Researcher: The target is an SMI1/KNR4 family protein from Gammaproteobacteria: MQKLVDSLKLLFQEYDCEIEPTSNNALNIFRSKANALSVPKDVIEQLIEFYVHFYEVPCLDSLTLHSCDDSQLFEWWGDSEIWLGSRDYYILRWSADKNRFCVGDSSNVSFGEEEEFSCLSESILYLVNVYN

The starting design is a 75-residue minibinder: MKIERKIELLKRNIEHTKEKGGEGAEENIKALEEAIDLAENSDLSLEEIKEYVKKKYGEEKQNKHIVYYIMFQLN

This is the structural model for those sequences.
């Protein structure tokens, strides 16, 4: 997590964007919703660990990470997925079927071509570095 | 973001999808093209376009990512 926090702080600084942590109230609402949906506790805690540092990433160098109260986050819960954000053509989601964070091209015509992570911070770092 | 910029990004993803190719690329391109057509040539709101694209294309496994991308860009 600290490596990701350091990388994103540099990105926010580069774009002259103020960093906002998520409020305790928003975190509590997110935790309650995720628990009610039976999201695994380790996934919830990883997401909360991120949201404690960053409320969102607001399209910095094409990187967007949704806030914990964004309606798009659970738009696809009918398929048991959390859609966390994107960078340019790449999408970050969590899949209950795989129990993995997945990074794939939006033009992903084959589901076997996604990068899979057990660790949220590694999946976001992959997304941050997809063009580097 | 202005609608013209959103349409431009969808058009760039058509070129990206063509360049990448592969199984299901034609169906992904159809979804992108229809979203653009509705945005340019219809009186539908962005919310109505997103709902239409999700309903028409979003049940197919190969389209789920491109439908999310379209809905995200049109947000």
């Amino acid at each position: 997590m600290q490596k990701l926090v350091d990388s994103l702080k540099l990105l926010f600084q580069e774009y002259d964007c103020e960093i906002e942590p998520t409020s305790n109230n928003a975190l509590n609402i997110f935790r309650s919703k995720a628990n009610a949906l039976s999201v695994p506790k380790d996934v919830i805690e990883q997401l909360i660990e991120f949201y404690v540092h960053f409320y969102e990433v607001p399209c910095l160098d094409s990187l967007t990470l949704h806030s914990c109260d964004d309606s798009q986050l659970f738009e696809w819960w009918g398929d048991s997925e959390i859609w966390l954000g994107s960078r340019d053509y790449y999408i970050l989601r969590w899949s209950a079927d795989k129990n993995r964070f997945c990074v794939g091209d939006s033009s992903n015509v084959s589901f076997g071509e996604e990068e899979e992570f057990s660790c949220l911070s590694e999946s976001i770092l992959y997304l941050v570095n997809v063009y580097n | 973001m202005k609608i013209e910029r959103k349409i431009e990004l969808l058009k760039r993803n058509i070129e990206h999808t063509k360049e990448k190719g592969g199984e299901g690329a034609e169906e992904n391109i159809k979804a992108l093209e229809e979203a653009i057509d509705l945005a340019e040539n219809s009186d539908l709101s962005l919310e109505e376009i997103k709902e239409y694209v999700k309903k028409k294309y979003g049940e197919e496994k190969q389209n789920k990512h491109i439908v999310y991308y379209i809905m995200f860009q049109l947000n």

Modeller: Every structure and binding outcome here comes from prediction, and none from measurement.

Researcher: The first trial is H65V, in binder helix 4. His65 rests against the target's Trp83, Ile91, Arg93 and Ser106, and hydrogen-bonds to Arg93 and Glu114. How does the variant bind compared with the start?

Modeller: It is predicted to bind far more weakly. No reliable pose emerges, so it is only a guess that valine's short, branched shape fits badly. The starting design remains the template, the best design so far, on which the next mutation is made.

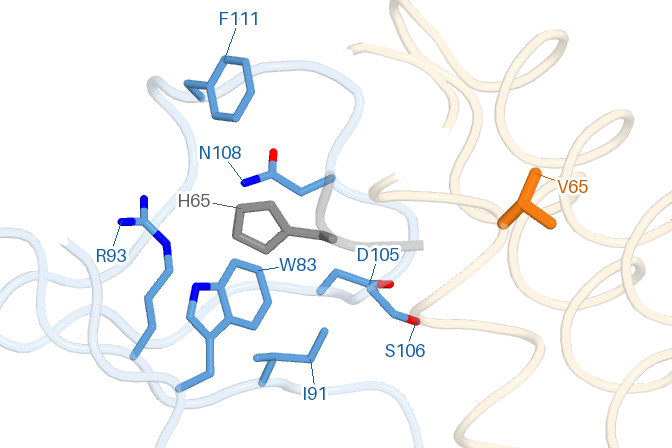
H65V laid onto the earlier pose near target Trp83, Ile91 and Arg93, with the old side chain gray, the new one orange and target residues blue. Throughout, dashed lines are the polar contacts of just the one model drawn; the text goes by what most predictions agree on, which may be fewer bonds.

Researcher: In binder helix 1, Lys20 lies against the target's Asp105 and forms a salt bridge with it. Should I prioritize K20A?

Modeller: No, predicted binding falls. Alanine only grazes target Ser107, and binder His65 loses its hold on target Ile91 and Arg93. Removing the charge that pairs with the aspartate is the likely cost.

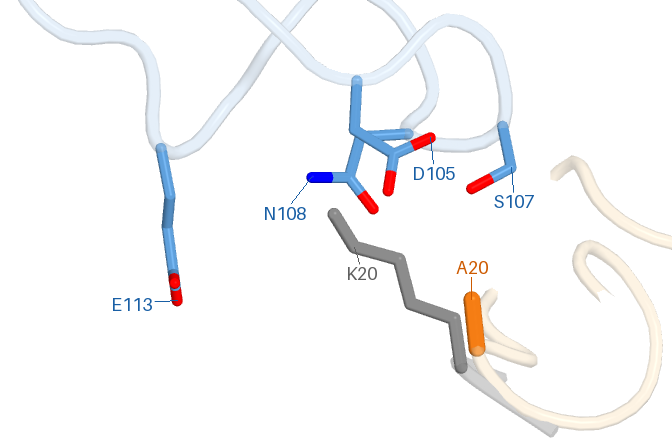
K20A beside target Asp105, Ser107 and Asn108.

Researcher: Binder Tyr69, in helix 4, touches target Ser106. Does Y69I sacrifice binding strength?

Modeller: Yes, predicted strength is sacrificed. Isoleucine keeps that contact and adds target Ile91, but binder Asn13 loses its hydrogen bond to target Ser106. The new hydrophobic contact apparently fails to offset disturbances nearby.

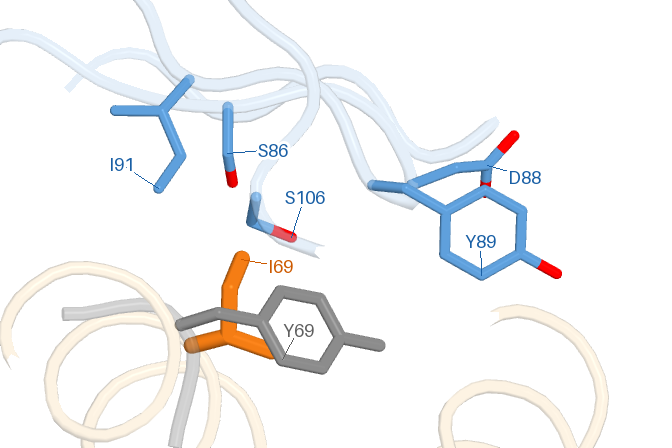
Y69I with target Tyr89, Ile91 and Ser106.

Researcher: Binder His16, in helix 1, contacts target Tyr89 and Asp105, hydrogen-bonding to the latter. How does H16R compare with the template?

Modeller: It is predicted to bind more tightly. Arginine still lies against target Tyr89, and now makes a salt bridge with Asp105 and a hydrogen bond to Ser107. Its length and positive charge probably suit this acidic, polar patch. H16R is carried forward into the template.

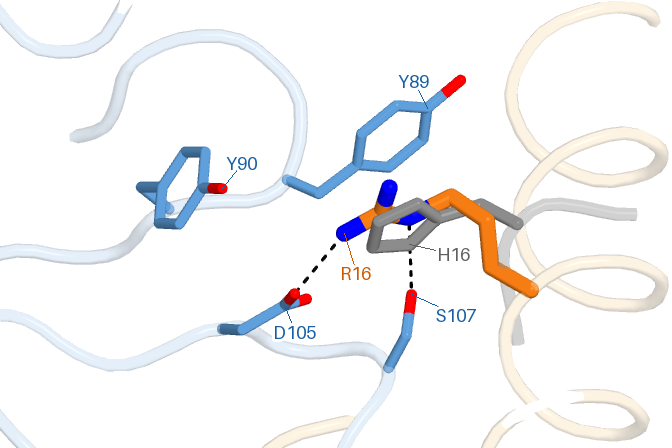
H16R among target Tyr89, Asp105 and Ser107.

Researcher: Binder His65 now touches target Ser106, Val109, Ser110 and Phe111, and hydrogen-bonds to the backbone of Asn108 and Ser110. Binder Tyr69 touches target Tyr89 and Ser106. Should I prioritize H65L with Y69D?

Modeller: No, modelled binding falls sharply. Leucine meets target Trp83, Ile91, Ser106 and Phe111, while aspartate keeps only Ser106. Trading a ring for a negative charge near an acidic surface may hurt, but the two mutations' effects cannot be separated.

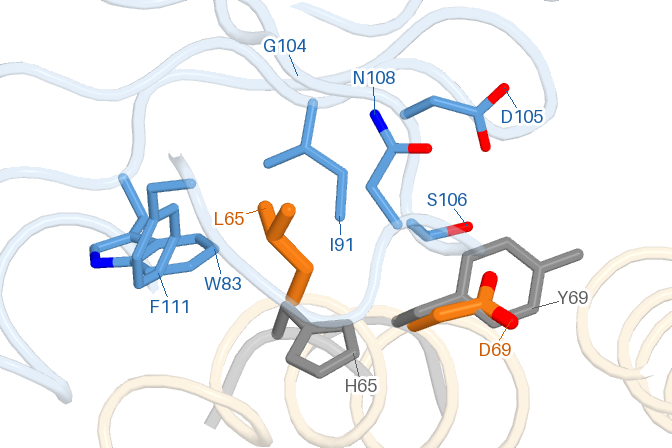
H65L and Y69D with target Trp83, Ile91, Ser106 and Phe111.

Researcher: Binder Phe72, in helix 4, sits against target Thr64, His66 and Ser86. Does F72L cost binding strength?

Modeller: Yes, a great deal in the prediction, which cannot place the binder with confidence. Leucine may lack the reach for this patch, though there are no contacts to confirm it.

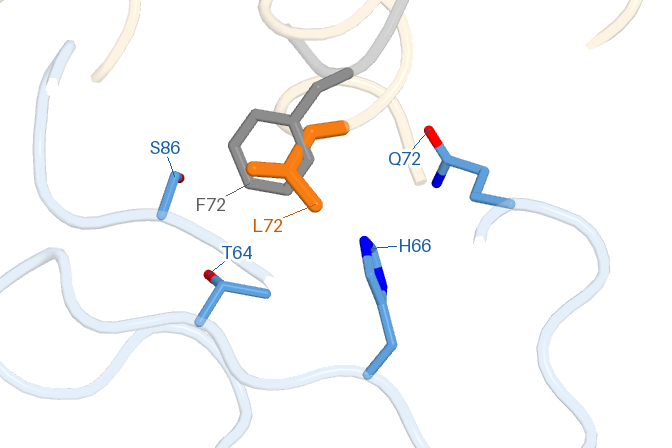
F72L near target Thr64, His66 and Ser86.

Researcher: Binder Lys64, in helix 4, lies along target Trp76 and Trp83 and forms a salt bridge with Glu81. How does the K64Y variant bind?

Modeller: Far more weakly than the template, by prediction, and its pose is uncertain. Lysine offers a flexible hydrocarbon stem to the tryptophans and a charged tip to nearby acids, a combination tyrosine probably cannot replace.

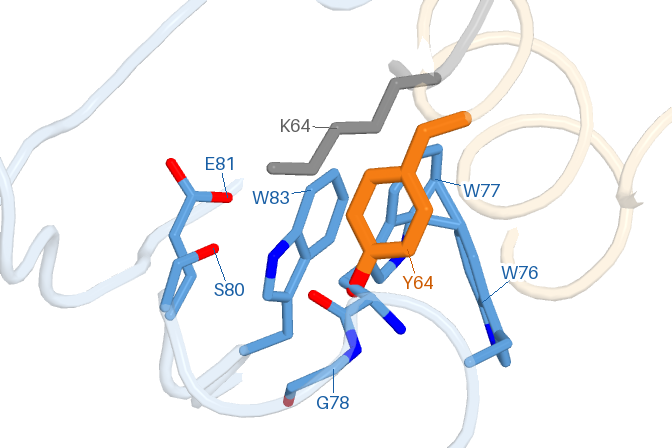
K64Y laid onto the earlier pose, near target Trp76, Glu81 and Trp83.

Researcher: Binder Arg16 engages target Tyr89, Asp105 and Ser107, while binder Lys61, in helix 4, just brushes target Ser110. Is R16V with K61S worth prioritizing?

Modeller: No, expected binding falls. Valine touches target Tyr89 and Ser107 without the salt bridge, and serine has no lasting contact. Binder Arg12 gains a salt bridge to target Asp88, perhaps partial compensation. Neither mutation can be blamed alone.

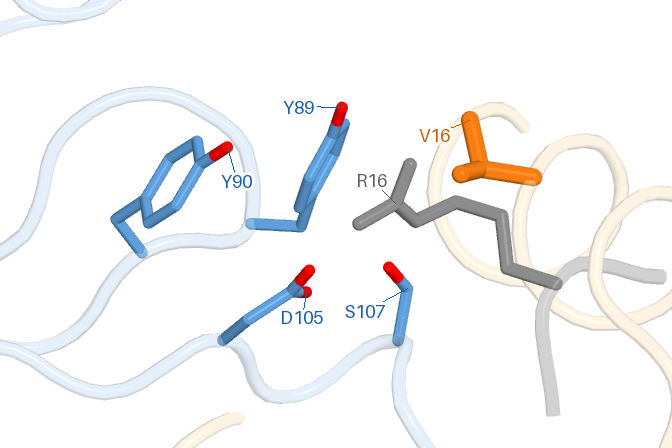
R16V with target Tyr89, Asp105 and Ser107.

Researcher: In the template, binder Arg12 in helix 1 hardly reaches target Tyr89. Does R12F, paired with the same R16V, sacrifice strength?

Modeller: Yes, the predicted loss is large. Both new side chains settle on target Tyr89 alone. With neither position charged, the pair probably serves the neighbouring aspartates poorly.

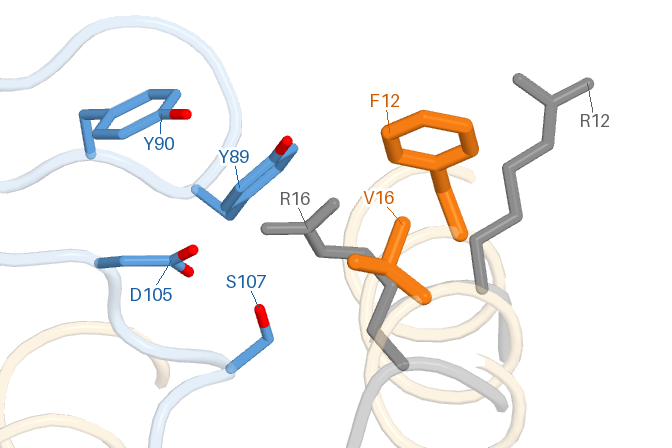
R12F and R16V near target Tyr89 and Asp105.

Researcher: K64L replaces the binder lysine that contacts target Trp76, Trp83 and Glu81. How does it compare with the template?

Modeller: It is computed to bind much more weakly, and has no dependable pose. Taken with K64Y, this suggests that hydrophobic bulk alone cannot stand in for lysine.

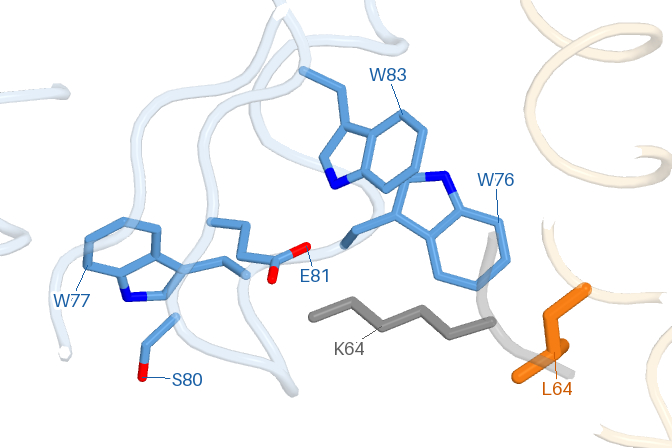
K64L beside target Trp76, Glu81 and Trp83.

Researcher: Binder His65 holds the target loop from Ser106 to Phe111, and binder Phe72 covers target Thr64, His66 and Ser86. Should I prioritize H65P with F72M?

Modeller: Yes, predicted binding rises greatly. Proline nestles against target Trp83, Ser110 and Phe111, and methionine keeps Thr64 and His66. Binder Tyr68 and Tyr69 gain contacts with target Gly85 and Asp88 respectively, although the salt bridge to target Glu81 goes. Proline's rigid ring may suit the aromatic surface, and flexible methionine may let helix 4 settle, but neither earns separate credit. Both join the template.

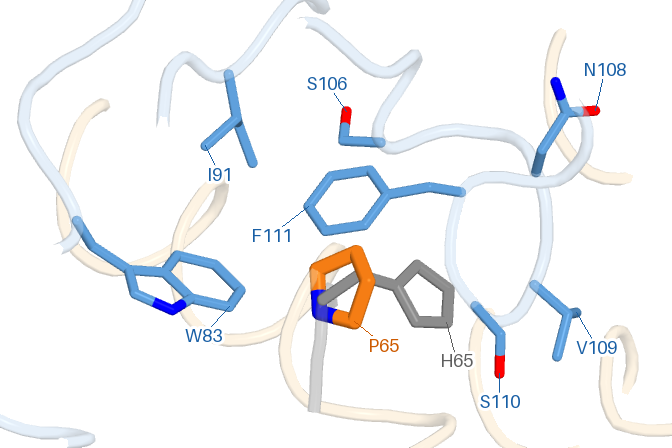
H65P among target Trp83, Ser110 and Phe111.

Researcher: In this template, binder Arg16 retains its contacts with target Tyr89, Asp105 and Ser107. Does R16T give up binding strength?

Modeller: Yes, modelled strength drops steeply. Threonine touches and hydrogen-bonds to target Tyr89 only, and binder Asn13 loses its hydrogen bonds to target Ser106 and Ser107. A short, neutral side chain seems unable to support this polar network.

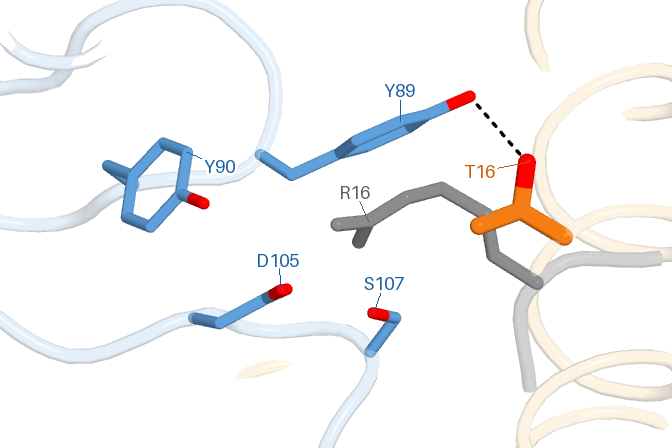
R16T with target Tyr89, Asp105 and Ser107.

Researcher: R16H with P65G replaces that arginine and the binder proline resting on target Trp83, Ser110 and Phe111. How does this variant bind?

Modeller: It is predicted to bind far more weakly than the template. Histidine contacts target Tyr89 and hydrogen-bonds to Asp105 without a salt bridge, while glycine merely skims the surface. Lost charge, lost packing and a looser backbone could all contribute.

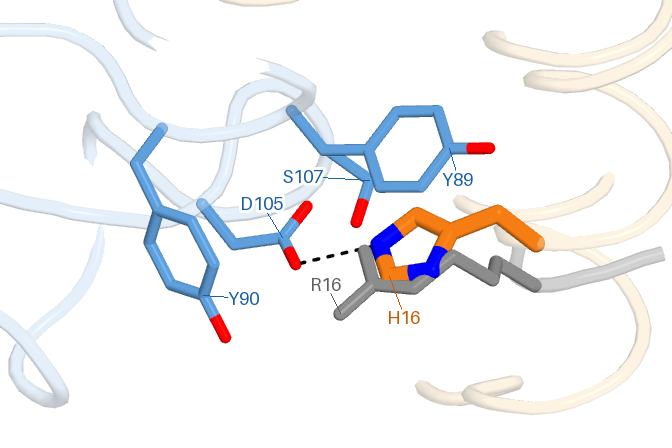
R16H near target Tyr89, Asp105 and Ser107.

Researcher: Binder Asn13, in helix 1, touches target Tyr89 and hydrogen-bonds to Ser106 and Ser107. Should N13F be a priority?

Modeller: No, computed binding falls a long way. Phenylalanine touches the same residues, but its ring cannot make those hydrogen bonds, which the serines probably need. Binder Lys20 also slips off target Ser107 and Asn108.

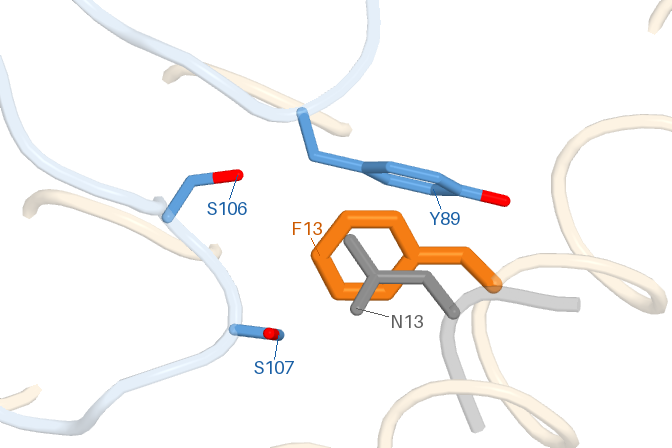
N13F against target Tyr89, Ser106 and Ser107.

Researcher: R16Y puts a ring where binder Arg16 spans target Tyr89, Asp105 and Ser107. Does it sacrifice strength?

Modeller: Yes, heavily, according to the prediction. Tyrosine contacts target Tyr89 and hydrogen-bonds to Asp105, much as histidine does, but lacks the salt bridge and the bond to Ser107. Reaching the aspartate is apparently not enough.

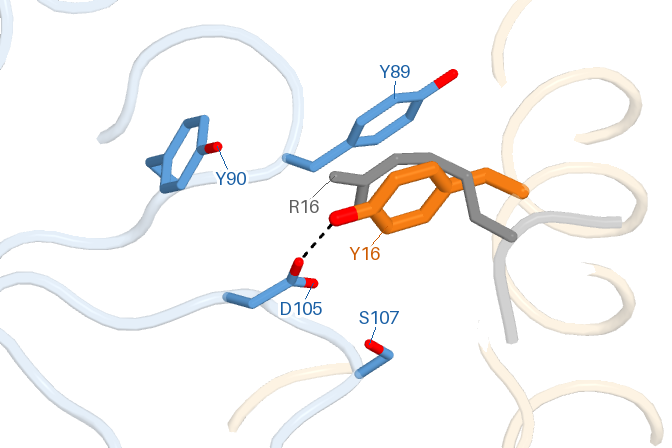
R16Y beside target Tyr89, Asp105 and Ser107.

Researcher: Binder Tyr68, in helix 4, lies on target Trp83, Gly85 and Ile91, hydrogen-bonding to His66 and the Gly85 backbone. How does Y68Q compare?

Modeller: It is expected to bind much more weakly than the template. Glutamine touches target Trp76, Trp83 and Ile91 but makes neither hydrogen bond. Tyrosine likely fills this hydrophobic site while holding its hydroxyl in position.

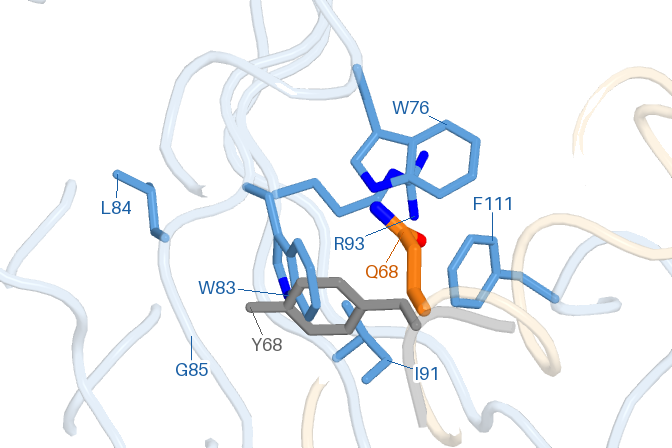
Y68Q among target Trp76, Trp83, Gly85 and Ile91.

Researcher: Gly58, in a binder loop, has only glancing contact with target Trp76. Should I prioritize G58V?

Modeller: No, predicted binding falls sharply. Valine rests on that tryptophan, and binder Lys20 loses contact with target Ser107, which hardly explains such a drop. The loop may need a backbone shape that glycine adopts more easily.

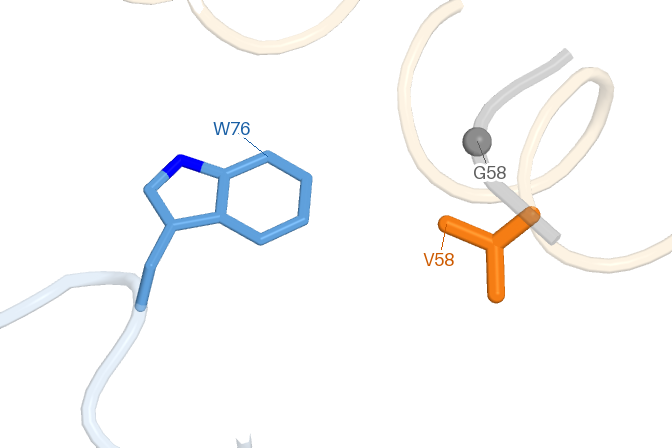
G58V near target Trp76, with the old binder laid onto the new pose.

Researcher: Binder Thr17, in helix 1, grazes target Ser107, next to the arginine that engages target Tyr89, Asp105 and Ser107. Does R16H with T17V sacrifice strength?

Modeller: Yes, the modelled loss is large. Valine sits against target Ser107, and histidine contacts Tyr89 and hydrogen-bonds to Asp105. Binder Asn13 loses its bond to target Ser107, as in every variant that replaces the arginine. That suggests a role for R16H, though T17V is never tested alone.

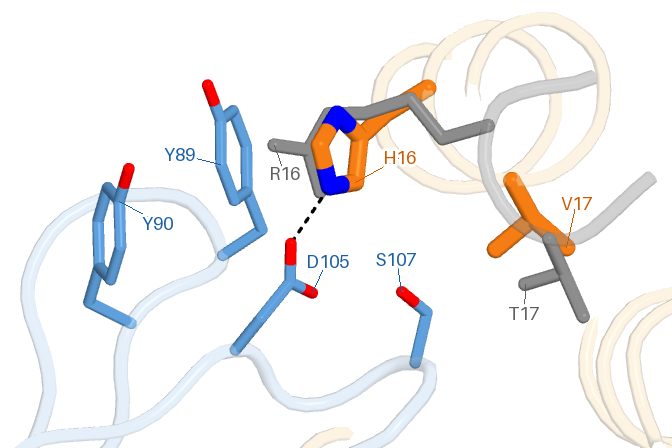
R16H and T17V with target Tyr89, Asp105 and Ser107.

Researcher: Which design is best overall?

Modeller: The one carrying H16R, H65P and F72M, predicted to bind far better than the start through a confidently modelled interface: MKIERKIELLKRNIERTKEKGGEGAEENIKALEEAIDLAENSDLSLEEIKEYVKKKYGEEKQNKPIVYYIMMQLN

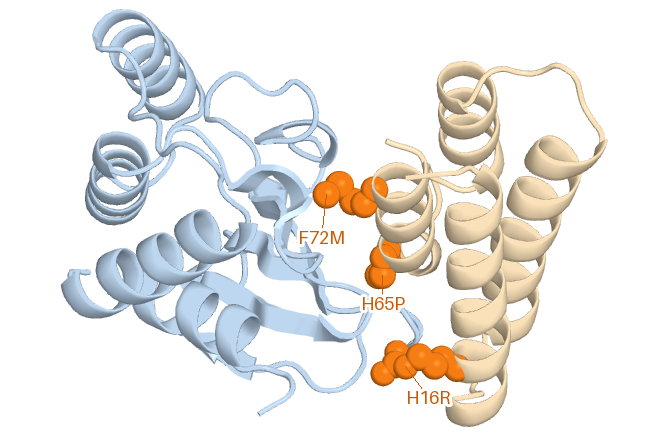
The final complex, with the target pale blue, the binder pale orange and the side chains changed by H16R, H65P and F72M as orange spheres.

Researcher: What does this target want from a binder?

Modeller: On binder helix 1, the predictions favor polar partners: Arg16 and Lys20 bring long, positive side chains to target Asp105, and binder Asn13 hydrogen-bonds to target Ser106 and Ser107.

On helix 4, they favor Lys64 for the target's Trp76, Trp83 and nearby acids, Tyr68 for its Trp83, Ile91 and His66, and Tyr69 for its Asp88, Tyr89 and Ser106. Binder Pro65 and Met72 are favored as a pair, the first against target Trp83 and Phe111, the second against target Thr64 and His66.

The predictions argue against removing the positive charges at binder positions 16, 20 and 64, giving up either tyrosine ring, or putting valine at loop position 58. Extra hydrophobic contact appears a poor trade for the salt bridges and hydrogen bonds around target Asp105.